Mutating a minibinder against adenylate cyclase

The target is adenylate cyclase from a Planctomycetaceae bacterium.

Target sequence: MTRRNVELKARYPDLQAGADIAGGLGSTDADTLVQVDTYFHAADGRLKLREITSRVKGESAELIWYARPDSVAARTSQFHVVPVPRPAPIIDALDAGLGIQVVVRKTRRLFLHENVRIHLDEVEGLGNFLEFEAVLKEGQDEADGYAQLETLQRDFKIHDEAIVGTSYSDLLMAG

Starting binder sequence: DYEEEMKALMRREGFNPEDVEEFIDRIAAEAKEEGKLTSELLMQIYKKFGSNLAIFVYVLTKVLDKAQ

The predicted pose of the binder on its target:
């Protein structure tokens, strides 16, 4: 079964204000994560290794491949995720063979609010962001999910002008 | 059992697990002779197994372990 989610990302300079609002809504402060995404040059799609240091779950890493956003494969939600127990030697090998394109480093504070993940992100080189990710439940369609996100957008006082439609990796590469 | 699950995946994808093990041994021996896993050797692994990321990571990990 393919996981279905909708999301909204925005620039959000005052992360503590976001944390205060999340708390006021009764959200669970679930985790703090350090995430390092190393993107490699790939002939097709996007290839990255994600290293996670979770306050709650400890260290983990994954190799992730996904289709480019504008391809037919992306419309069919094609992506592959594989655990990587020993990331350093894999990164070194992939760098030697493919080359590193960009590295995205962030600290993420995770709040859980119903079926929505609220991410308060400090992204090295880009500044502060907030992201909502609603994981759609059975019986919930995308319109229901976007309605949840519109309510949260108002609760967090996010103006439409702050909304960002691109990935952190694309922002870093574009300057 | 992780190893048996990987062998089953290899068979589903049209690989003979013994042939994969021979490939791993050859690439690891070449990497050890070179003193590192070269980009050429990595590309051999990637060309053969890159279409299935789980098999690719398995093979690459085994090569790196054996080449030490």
């Amino acid at each position: 079964m393919t996981r279905r989610n909708v999301e909204l990302k925005a620039r959000y300079p005052d992360l503590q204000a976001g944390a205060d609002i999340a708390g006021g809504l009764g959200s669970t402060d679930a985790d703090t994560l350090v995430q390092v995404d190393t993107y490699f040059h790939a002939a097709d799609g996007r290839l990255k290794l994600r290293e996670i240091t979770s306050r709650v779950k400890g260290e983990s890493a994954e190799l992730i491949w996904y289709a480019r956003p504008d391809s037919v494969a992306a419309r069919t939600s094609q992506f592959h995720v594989v655990p990587v127990p020993r990331p350093a030697p894999i990164i070194d090998a992939l760098d030697a063979g493919l080359g590193i394109q960009v590295v995205v480093r962030k600290t993420r504070r995770l709040f859980l609010h119903e079926n929505v993940r609220i991410h308060l992100d400090e992204v090295e080189g880009l500044g502060n962001f907030l992201e909502f990710e609603a994981v759609l439940k059975e019986g919930q369609d995308e319109a229901d999910g976007y309605a949840q996100l519109e309510t949260l957008q108002r609760d967090f006082k996010i103006h439409d002008e702050a909304i960002v439609g691109t990935s952190y990796s694309d922002l870093l590469m574009a300057g | 059992d992780y190893e048996e699950e990987m062998k089953a995946l290899m068979r589903r994808e049209g690989f003979n697990p013994e042939d994969v093990e021979e490939f791993i041994d050859r690439i690891a021996a070449e990497a050890k002779e070179e003193g590192k896993l070269t980009s050429e050797l990595l590309m051999q692994i990637y060309k053969k197994f890159g279409s299935n990321l789980a098999i690719f990571v398995y093979v690459l990990t085994k090569v790196l372990d054996k080449a030490q």

All structures and binding outcomes here are computed predictions, not measurements.

Step 1. A54R puts a long, charged side chain on binder helix 4, where Ala54 only grazes target Val82. Against the starting design, the initial reference, is the mutation predicted to be beneficial, detrimental or neutral? Result: Detrimental. The variant has no reliable modelled pose and is dropped. Arginine may be too bulky and polar beside this nonpolar residue.

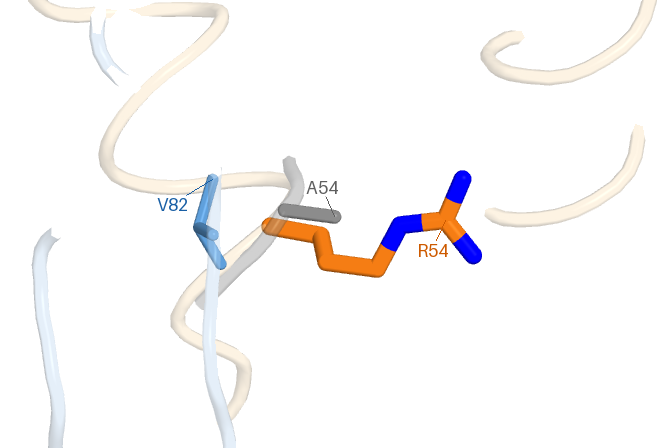
A54R beside target Val82, with the old side chain gray, the new one orange and target residues blue. Here and below, any dashes link polar atoms that lie close in one sampled model; the description keeps to bonds found in a majority of the models.

Step 2. Binder Leu53, on helix 4, rests against target Leu63, Ile64, His80 and Val82. Does L53I reduce the binder's affinity? Result: Yes, predicted affinity seems to decrease, so leucine stays. The binder's placement becomes uncertain. Isoleucine is the same size but branches nearer the backbone, which may spoil the fit.

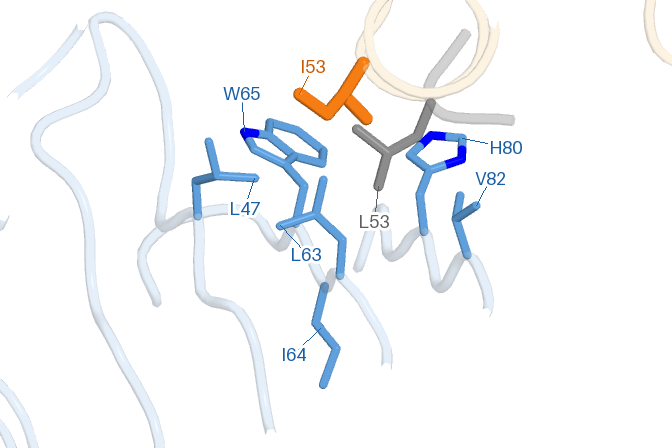
L53I among target Leu47, Leu63, Ile64, Trp65, His80 and Val82.

Step 3. Binder Leu64, late in helix 4, touches target Pro89. How does L64M compare with the reference? Result: It probably underperforms the reference and is set aside. No dependable pose emerges, but flexible methionine may cover the proline ring less snugly than leucine.

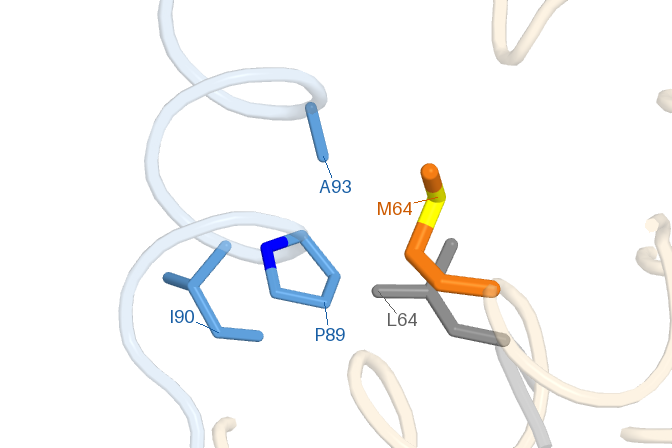
L64M near target Pro89, Ile90 and Ala93.

Step 4. Binder Ser39, on helix 3, lightly brushes target Ala96 and Gly97. What does S39I do to predicted affinity? Result: It lowers it, and serine is retained. The new contacts are uncertain. There may be too little room for a bulky, branched group so near the target helix.

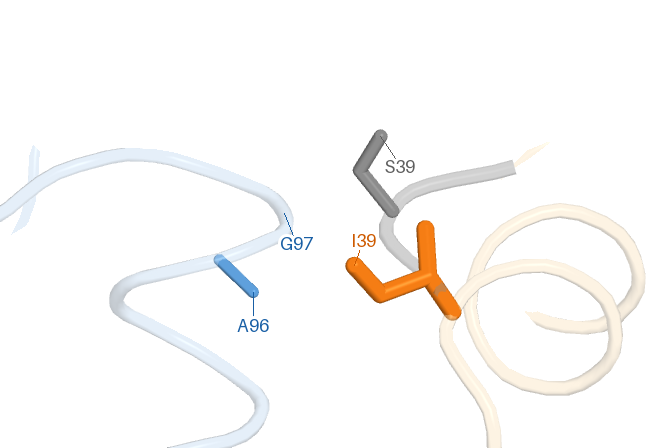
S39I beside target Ala96 and Gly97.

Step 5. Binder Val57, on helix 4, lies against target Leu63 and Val82. What is the expected affinity change for V57A? Result: A decrease, so the reference stands. The variant cannot be placed with confidence. Removing two methyl groups probably leaves a gap over these hydrophobic strand residues.

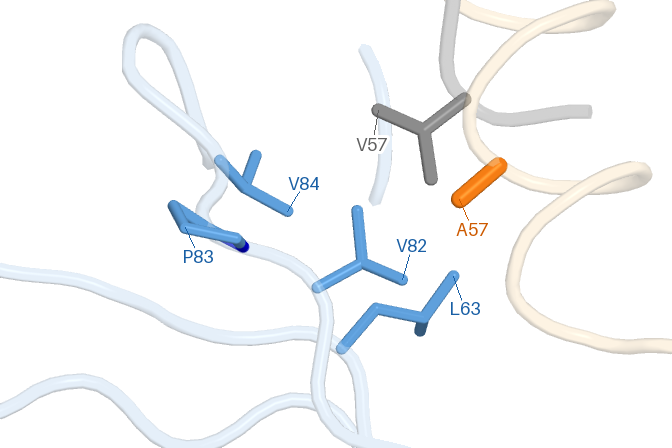
V57A with target Leu63, Val82, Pro83 and Val84.

Step 6. L53V shortens the binder leucine that meets target Leu63, Ile64, His80 and Val82. Which label fits the prediction: beneficial, detrimental or neutral? Result: Detrimental, and Leu53 stays. The pose is again unresolved. Valine and isoleucine both branch at the beta carbon, suggesting that this patch prefers leucine's bulk farther from the backbone.

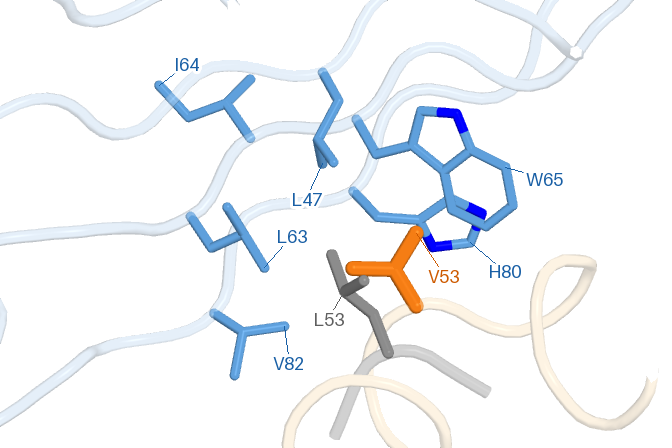
L53V among target Leu47, Leu63, Ile64, Trp65, His80 and Val82.

Step 7. Binder Asp65, on helix 4, forms a salt bridge with Arg86 in a target loop. Does D65M reduce affinity? Result: Yes, predicted affinity seems to fall sharply, and the mutation is rejected. There is no trustworthy pose, but uncharged methionine cannot form the salt bridge, which likely explains the loss.

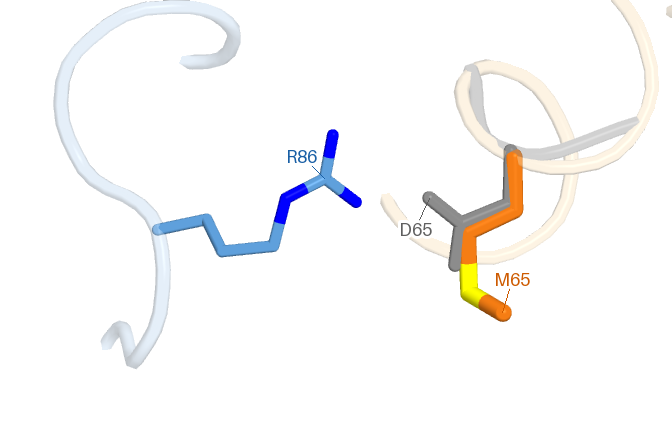
D65M beside target Arg86, with the variant laid onto the earlier design's pose.

Step 8. Binder Leu42, on helix 3, contacts target Leu94 and Gly97. How does L42W fare against the reference? Result: It probably underperforms and is not kept. Its contacts cannot be assigned reliably. The large indole ring may crowd the target helix.

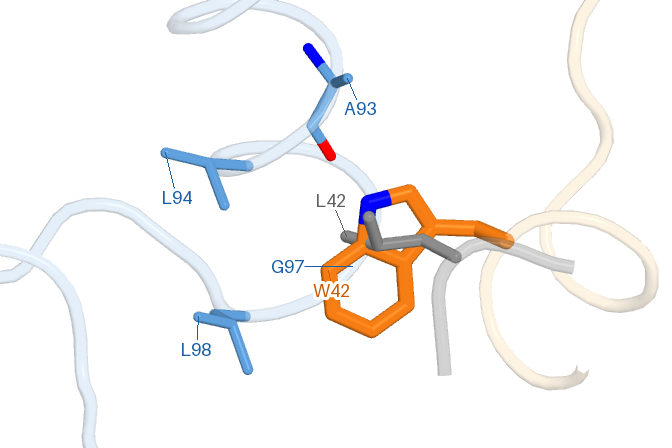
L42W facing target Ala93, Leu94, Gly97 and Leu98.

Step 9. L64V trims the binder leucine that leans on target Pro89. What does it do to modelled affinity? Result: It lowers it, leaving the reference unchanged. No clear binding arrangement appears. Valine may fall short of the proline, and it also favors helices less than leucine does.

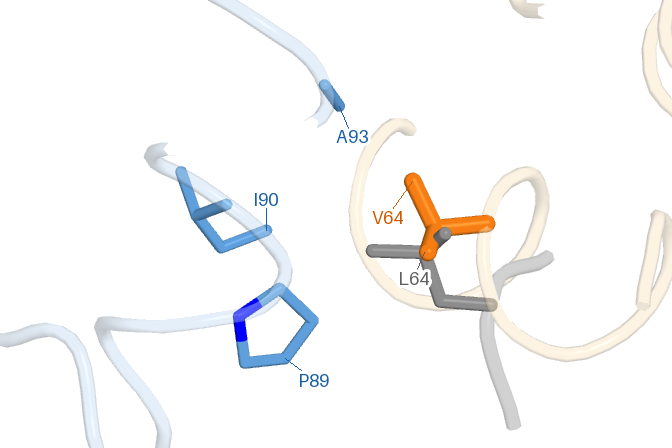
L64V near target Pro89, Ile90 and Ala93.

Step 10. L42V puts a smaller hydrophobic residue where binder Leu42 meets target Leu94 and Gly97. What affinity change is expected? Result: An increase, and the L42V design becomes the reference. Val42 keeps the contact with target Gly97 and touches Ala93 in place of Leu94. Taken with the tryptophan result, this suggests that a compact side chain sits best against these small helical residues.

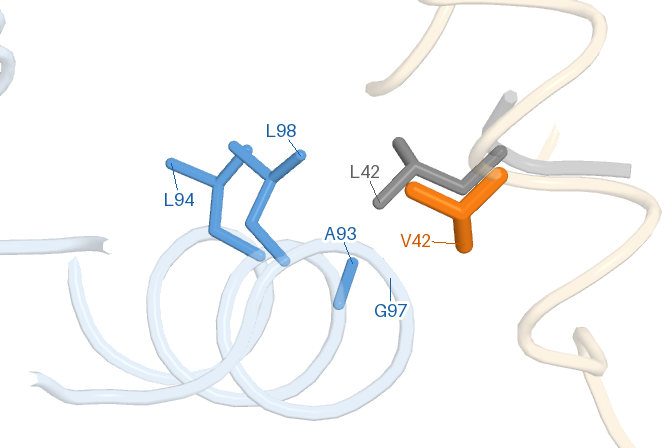
L42V facing target Ala93, Leu94, Gly97 and Leu98.

Step 11. L64A cuts binder Leu64, still touching target Pro89, down to a methyl side chain. Is the predicted effect beneficial, detrimental or neutral? Result: Strongly detrimental, so leucine remains. The variant has no convincing pose. With methionine and valine also worse, the position seems to need both leucine's reach and its shape.

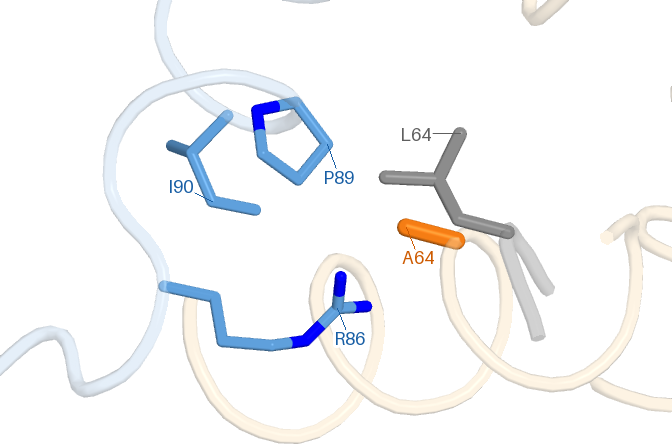
L64A near target Arg86, Pro89 and Ile90.

Step 12. Binder Thr61, on helix 4, makes only glancing contact with target Arg86 and Ile90. Does T61E reduce affinity? Result: No, predicted affinity seems steady, and the reference keeps threonine. Glu61 rests on target Ile90 without forming a salt bridge. Binder Ala54 loses contact with target Val82, as does binder Val57 with target Val84, so gains and losses may cancel.

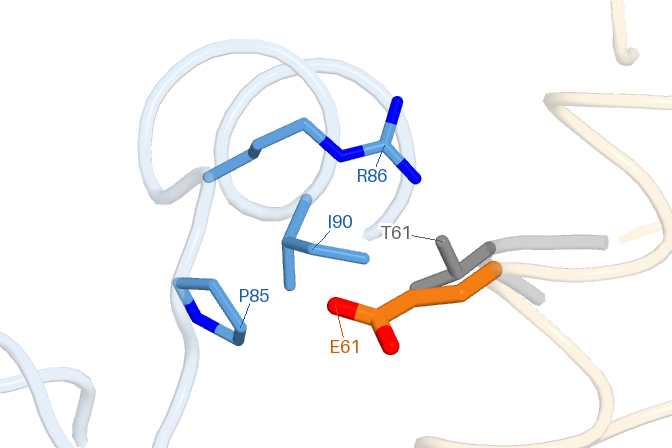
T61E with target Pro85, Arg86 and Ile90.

Step 13. Binder Leu60, on helix 4, sits against target Ile90 and Ala93. How does L60Y compare with the reference? Result: It probably outperforms it by a wide margin, making L42V+L60Y the reference. Tyr60 hydrogen-bonds to the backbone of target Arg86 and lies against Pro89 and Ile90. The pose shifts: binder Ser39 gains target Ala93, and binder Met43 gains Ala93 and Leu94. Meanwhile, binder Val42 leaves target Gly97, and binder Leu53 leaves target His80 and Val82. Tyrosine likely suits this junction of loop and helix by combining a nonpolar ring with a hydrogen-bonding tip, though the rearrangement may also contribute.

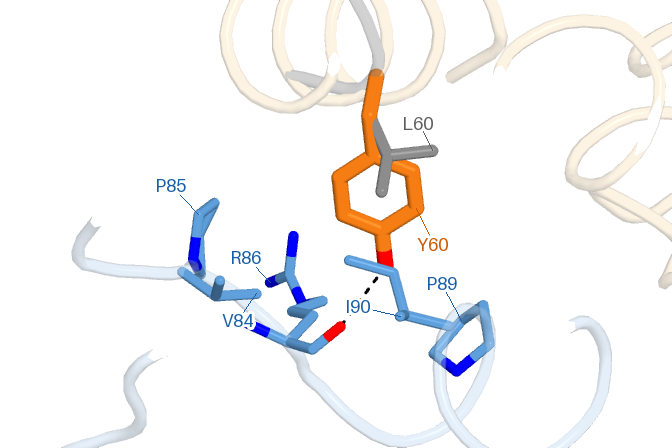
L60Y near target Arg86, Pro89 and Ile90, with the old binder laid onto the new pose.

Step 14. Binder Phe56, on helix 4, spans target Leu63 and Ile90. What does F56L do to predicted affinity? Result: It lowers it greatly, so phenylalanine stays. Leu56 only skims target Leu63, and the binder moves. Binder Ser39 loses target Ala93, while binder Met43 trades target Ala93 and Leu94 for Leu98. Binder Val42 and Leu53 regain target Gly97 and His80, respectively. The broad aromatic ring probably steadies the pose by bridging the target's strand and helix.

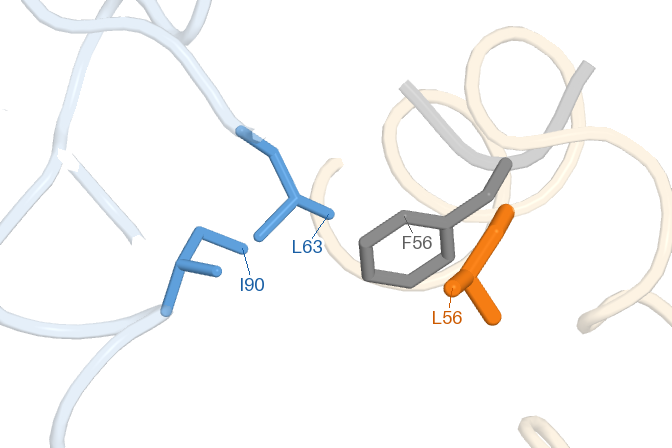
F56L with target Leu63 and Ile90.

Step 15. In the current reference, binder Thr61 rests on target Pro85. What is the expected affinity change for T61E here? Result: An increase, and the mutation is kept. Glu61 still touches target Pro85 and forms a salt bridge with Arg86. It also hydrogen-bonds through its own backbone to that arginine, and to the arginine's backbone. The same mutation is neutral in step 12, so the pose that comes with L60Y probably brings the charges into position to pair.

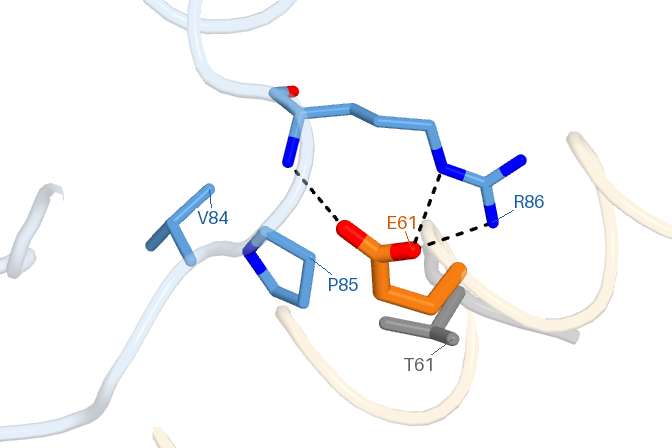
T61E with target Val84, Pro85 and Arg86.

The best design overall is L42V+L60Y+T61E, which is predicted to bind far better than the starting design.

Final binder sequence: DYEEEMKALMRREGFNPEDVEEFIDRIAAEAKEEGKLTSELVMQIYKKFGSNLAIFVYVYEKVLDKAQ

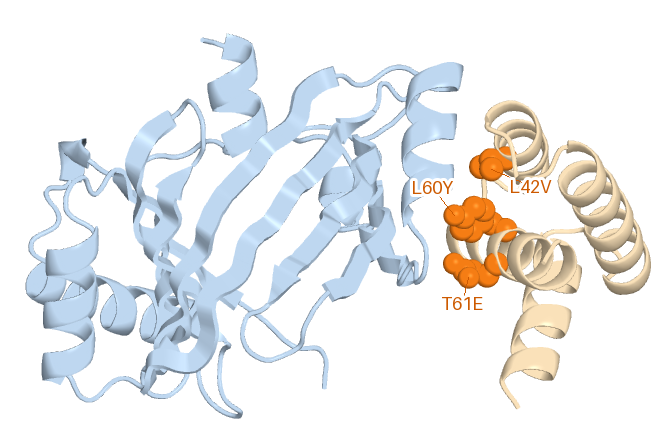
The whole final complex, with the target pale blue, the binder pale orange and the side chains of L42V+L60Y+T61E as orange spheres.

What does this target want from a binder? The predictions favor closely fitted hydrophobic side chains along helix 4. Binder Leu53 covers target Leu47, Leu63 and Trp65, binder Phe56 bridges target Leu63 and Ile90, and binder Val57 meets target Val82 and Val84.

Around target Arg86, they favor tyrosine at binder position 60 for a hydrogen bond to the target backbone, leucine at 64 for packing, and acidic side chains at 61 and 65 for salt bridges. The benefit of Glu61 appears only with Tyr60 present.

On helix 3, they favor compact residues, Ser39 and Val42, against target Ala93. Binder Met43 and Tyr46 cover the target helix around Leu94, although neither is tested by mutation.

The predictions argue against arginine at binder position 54, added bulk at 39 or 42, beta-branched residues at 53, smaller side chains at 56, 57 or 64, methionine at 64, and losing the negative charge at 65.